# Binding a DUF7079 domain with a minibinder

The target, a DUF7079 domain-containing protein from Burkholderiaceae: MLDGLSQNDREFIWEVMSEFFVDTEIDYDFEARRLGNFPREVLQEIFFREVAPVCGPNFLTPVPPIWLGFDAKLVKREINDLLARRKQSVARRLLCEANILFYRFWLRDTWKAVEAALERTLAAQGAKEPR

The starting binder, 94 residues long: SALADLSGEERELLLLLLLLQFAYHYAIMAAERRRRGGEEEAEEEEKIIEALLSEAASYNDAIASLIDSIDDDDADVKDELRSYYDFGESYLSR

The site was mostly helical. Binder helix 1 lay along a largely hydrophobic face running from target L94 to W106, while helix 4 and the preceding loop met target S89, A91, R92 and L95.

Nothing was measured in a lab: every structure and outcome here came from computational prediction. Each candidate carried mutations in the binder and was compared with the template, the best design so far, replacing it only if it ranked higher.

## 1. M29R

M29, in helix 1, rested against target W106. The prediction flagged M29R as a possible affinity gain, and it became the template. Arginine kept the same partner. Its flat, charged tip can stack on an indole ring, but the contacts alone did not explain the gain.

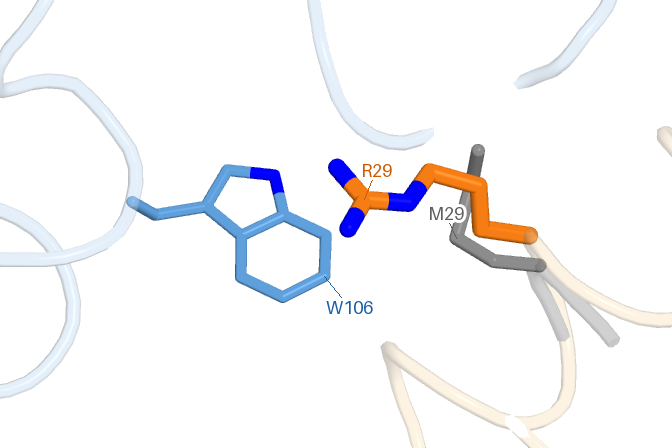
M29R beside target W106, with the old side chain gray, the new one orange and target residues blue. The close-ups each come from a single predicted structure, whose polar contacts are dashed; the text follows the consensus of the predictions, so the two can differ.

## 2. F22M+H25Y

In helix 1, F22 touched target F102, F105 and W106, and H25 touched target L60, F102 and W106. Predicted binding was preserved, and the template stayed. Y25 kept histidine's partners. M22 lost W106, but binder Y26 reached target F105, perhaps compensating.

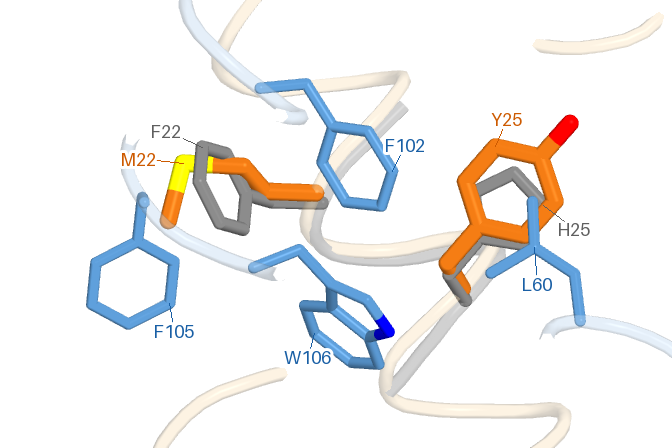
F22M+H25Y with target L60, F102, F105 and W106.

## 3. F22Y+D76G

F22 sat in the target's aromatic cluster, and D76, in helix 4, formed a salt bridge with target R92. This variant was predicted to bind far less tightly and was dropped. No reliable pose emerged. A buried hydroxyl, a lost charge or a helix loosened by glycine could each have been responsible.

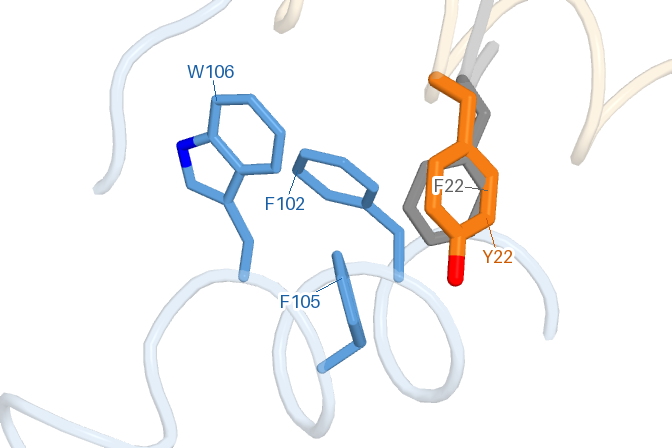
F22Y with target F102, F105 and W106.

## 4. L17I+I70T

L17, in helix 1, touched target L94 and L95, while loop residue I70 touched target A91. The variant probably bound more strongly, by the prediction, and became the template.

I17 met target L94 and A98, and T70 stayed against A91, now joined by binder L66. Binder E10 traded its contact with target L94 for a salt bridge to R93, and binder A2 lost its backbone hydrogen bond to that arginine. The branched side chains may have seated the binder better, though neither was isolated.

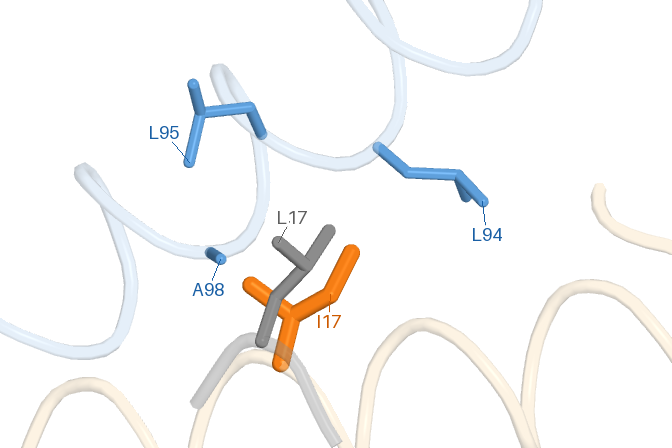
L17I with target L94, L95 and A98.

## 5. L6V+D74Q

Both positions lay in loops. L6 touched target L94, and D74 hydrogen-bonded to target Q88 and S89 and formed a salt bridge with R92. Put simply, the mutant was expected to stick as before, so the template stayed. V6 only grazed L94, and Q74 kept a hydrogen bond to R92, suggesting that a neutral polar group could serve here.

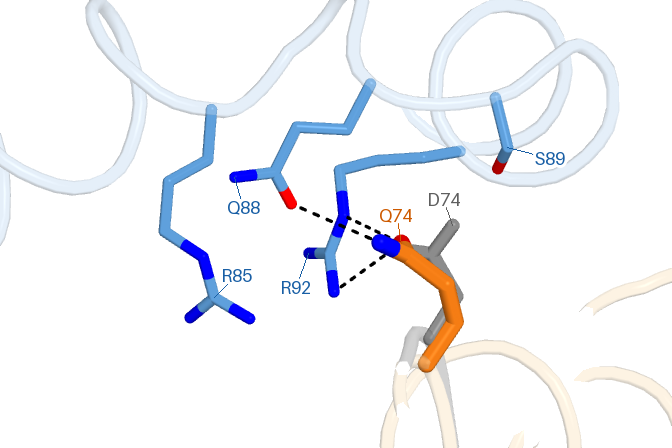
D74Q with target R85, Q88, S89 and R92.

## 6. R29K+Y84E

R29 lay against target W106, and Y84, in helix 4, brushed target L95. The pair was flagged as a possible affinity loss and discarded. K29 still touched W106, but E84 had no stable partner. Binder D5 replaced E10 in the salt bridge to target R93. Glutamate may have suited the hydrophobic surroundings poorly, though lysine could have contributed.

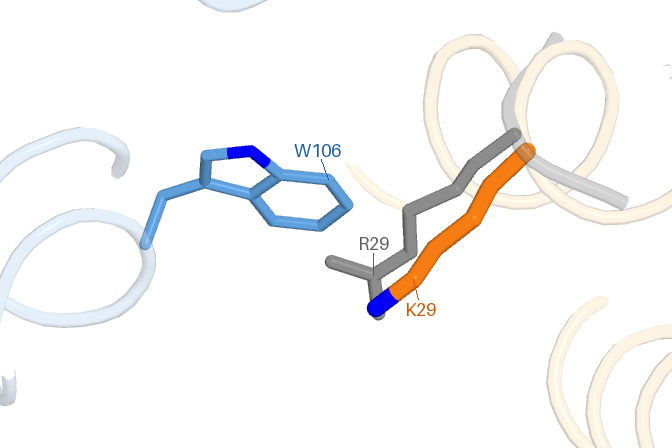
R29K beside target W106.

## 7. Q21K+N60D

Q21, in helix 1, hydrogen-bonded to target N99 and touched F102. Binder loop residue N60 had no lasting target contact. Predicted binding was enhanced, and this mutant became the template. K21 kept both interactions and also lay against N99, while D60 remained out of contact. Lysine's long chain and donor tip plausibly helped, but an indirect effect of D60 remained possible.

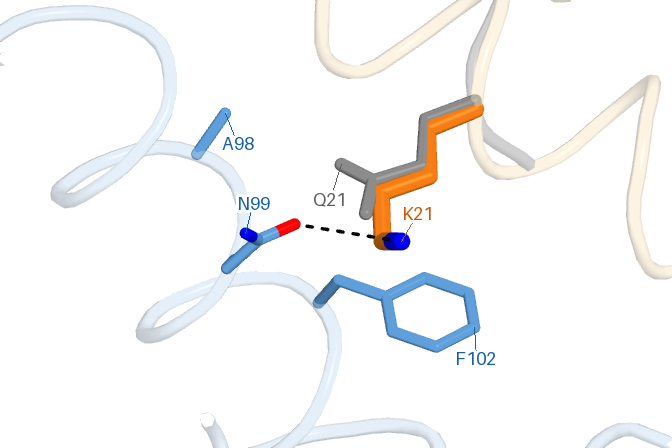
Q21K with target A98, N99 and F102.

## 8. E32I

E32, in helix 1, touched P62 in a target loop. The variant was predicted to bind about as tightly as the template, which stayed. I32 kept that contact while binder I28 lost its own, so extra hydrophobicity apparently bought nothing at this edge.

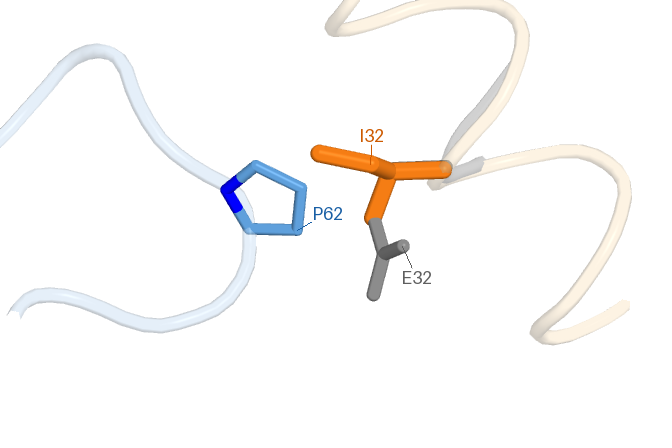
E32I beside target P62.

## 9. L14V+Y84A

L14, in helix 1, touched target L94, E97 and A98, and Y84 grazed target L95 and N99. The modelled variant probably bound less strongly and was rejected. V14 kept leucine's partners, A84 had none, and binder E10 lost its bridge to target R93. Smaller side chains may have loosened the fit. Both replacements of Y84 had now accompanied losses, though neither came alone.

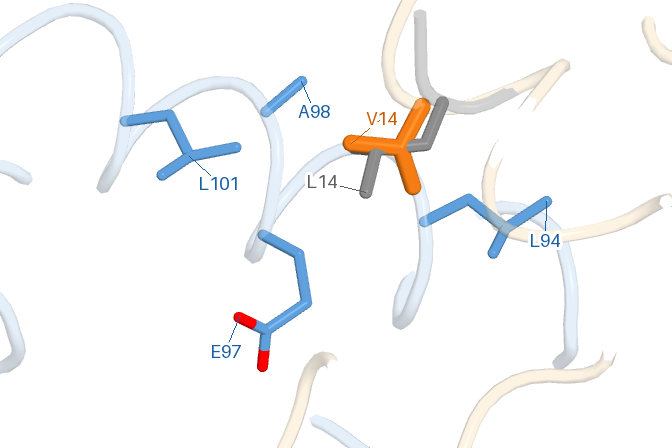
L14V with target L94, E97, A98 and L101.

## 10. R29Q+D74H

R29 touched target W106, and D74 held target S89 by a hydrogen bond and R92 by a salt bridge. In short, the binder was expected to stick just as well, and the template was retained. Q29 stayed against W106. H74 touched target Q88, S89 and R92 and hydrogen-bonded to the arginine. Neither original charge seemed essential.

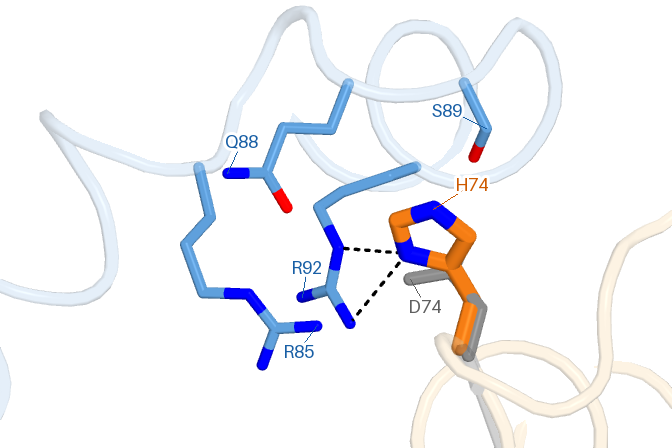
D74H with target R85, Q88, S89 and R92.

## 11. D5W+I17Y

Loop residue D5 had no persistent target contact, while I17 nestled against target L94 and A98. The prediction flagged a possible large affinity loss, and the candidate was dropped.

W5 lay against target R93, and Y17 touched L95 and A98 but not L94. Binder E10, L13 and L14 lost target R93, L94 and E97, respectively. Tyrosine may have wedged helix 1 away, or tryptophan may have displaced E10.

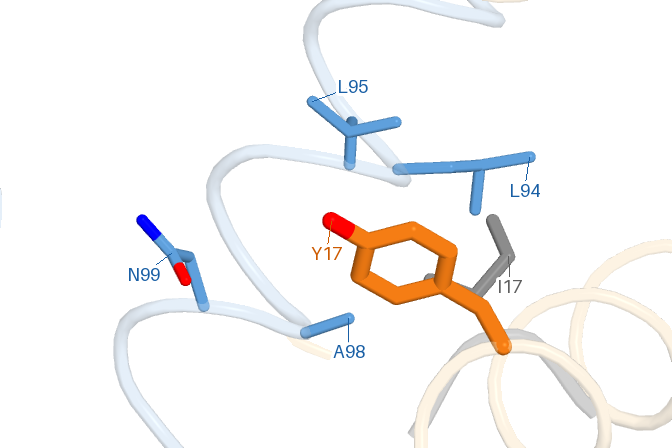
I17Y with target L94, L95, A98 and N99.

## 12. D74T

D74 linked its loop to target S89 and R92. Predicted binding was greatly diminished, so the template stayed. T74 made neither polar interaction and only skimmed target A91. Binder E10, I28 and L66 also lost target R93, P62 and A91, respectively.

This single mutation showed the position's sensitivity. Short, branched threonine probably could not reach R92 as aspartate, glutamine and histidine had.

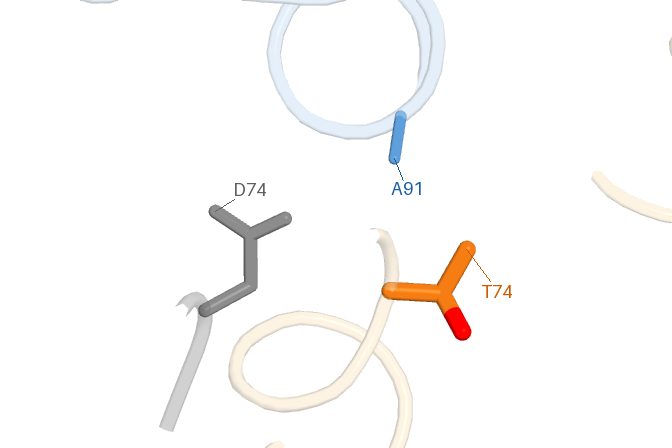
D74T near target A91, with the old binder laid onto the new pose.

## 13. I17L+K21Q

These mutations restored two starting residues. I17 had touched target L94 and A98, and K21 had engaged target N99 and F102. The variant was predicted to bind less tightly and was set aside.

L17 lost A98, Q21 kept lysine's contacts, and binder E10 lost its bridge to target R93. Since T70 and D60 remained, at least one of I17 and K21 evidently contributed to the earlier gains.

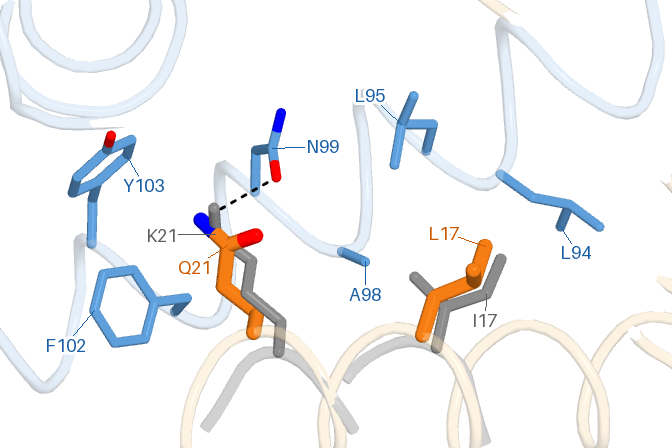
I17L+K21Q with target L94, L95, A98, N99, F102 and Y103.

## 14. L6I+F22T

L6 touched target L94, and F22 spanned target F102, F105 and W106. By the prediction, this variant probably bound as strongly, leaving the template unchanged. I6 added target E97. T22 kept only F102, and binder Y26 again picked up F105, which may explain why the ring was dispensable.

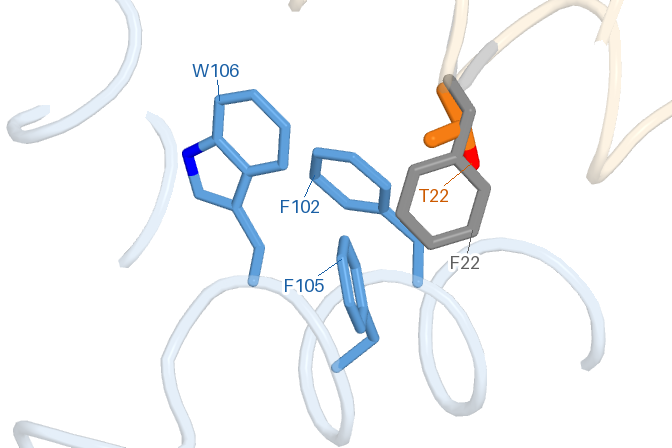
F22T with target F102, F105 and W106.

## 15. R29E+G88A

R29 leaned on target W106, and binder G88, in helix 4, had no regular target partner. Simply put, the mutant was expected to stick as before and was not adopted. E29 hardly reached W106, and A88 gained no contact. Unless alanine's helix preference masked a loss, the tolerated charge reversal argued against a crucial cation–π interaction.

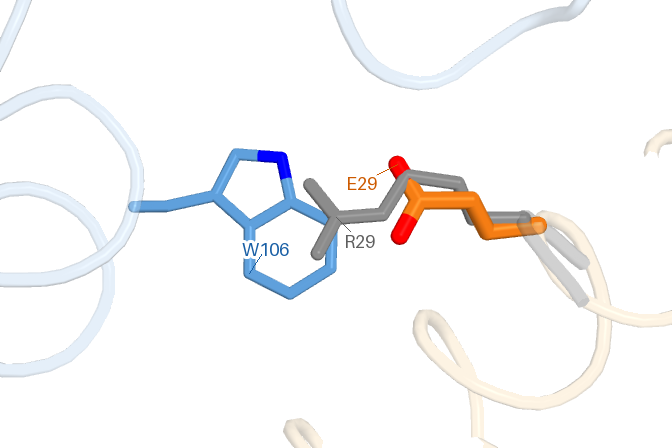
R29E beside target W106.

## 16. D5E+V77P

D5 lacked a stable target contact, while V77, in helix 4, touched target A91, R92 and L95. The pair drew a flag for possible affinity loss and was discarded. E5 found no partner. P77 lost L95, which binder L81 picked up, and binder D76 lost its bridge to target R92. Proline, lacking an amide hydrogen, may have distorted the helix.

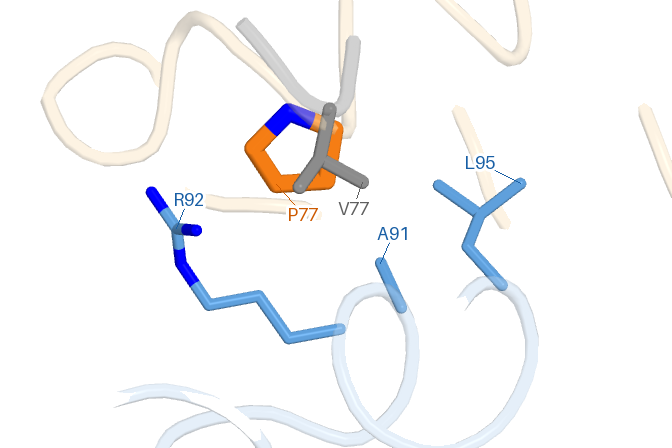
V77P with target A91, R92 and L95.

## 17. L6F+D74F

L6 rested on target L94, and D74 made polar links to target S89 and R92. Predicted binding was diminished, and the template stayed. F6 spread across target R93, L94 and E97, while F74 moved to A91 and L94. Binder E10 lost its bridge to R93. The added hydrophobic contact apparently did not replace the polar links.

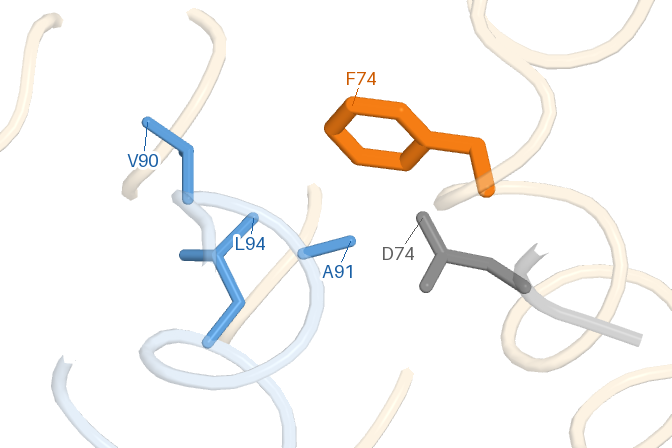
D74F with target V90, A91 and L94, with the old binder laid onto the new pose.

## The best design

Candidate 7 was best overall, carrying L17I+Q21K+M29R+N60D+I70T. It had a confidently modelled interface and ranked far above the starting binder.

Its sequence: SALADLSGEERELLLLILLLKFAYHYAIRAAERRRRGGEEEAEEEEKIIEALLSEAASYDDAIASLIDSTDDDDADVKDELRSYYDFGESYLSR

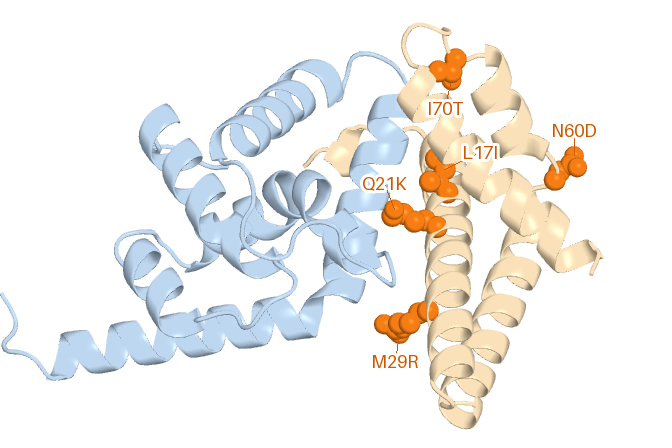
The final complex, with the target pale blue, the binder pale orange and side chains that differ from the start as orange spheres.

## What this target wants

The predictions favored an aliphatic core of binder L13, L14, I17 and L18 along target L94, A98 and L101, with K21 hydrogen-bonding to target N99. Binder F22, H25, Y26 and R29 covered the target's aromatic patch of F102, F105 and W106. Arginine beat methionine at position 29, although positive charge appeared unnecessary, and positions 6, 22 and 32 tolerated some variety.

Around target A91 and L95, the favored design used binder L66, T70 and V77. Position 74 preferred a polar side chain able to bond with target R92, alongside acidic binder D76. Binder E10's salt bridge to target R93 disappeared in many losing candidates, though its loss was never tested alone.

The clearest mutation to avoid was D74T. With less certainty, because they came in pairs, the predictions also disfavored I17Y, F22Y, D74F, D76G, V77P and replacing Y84.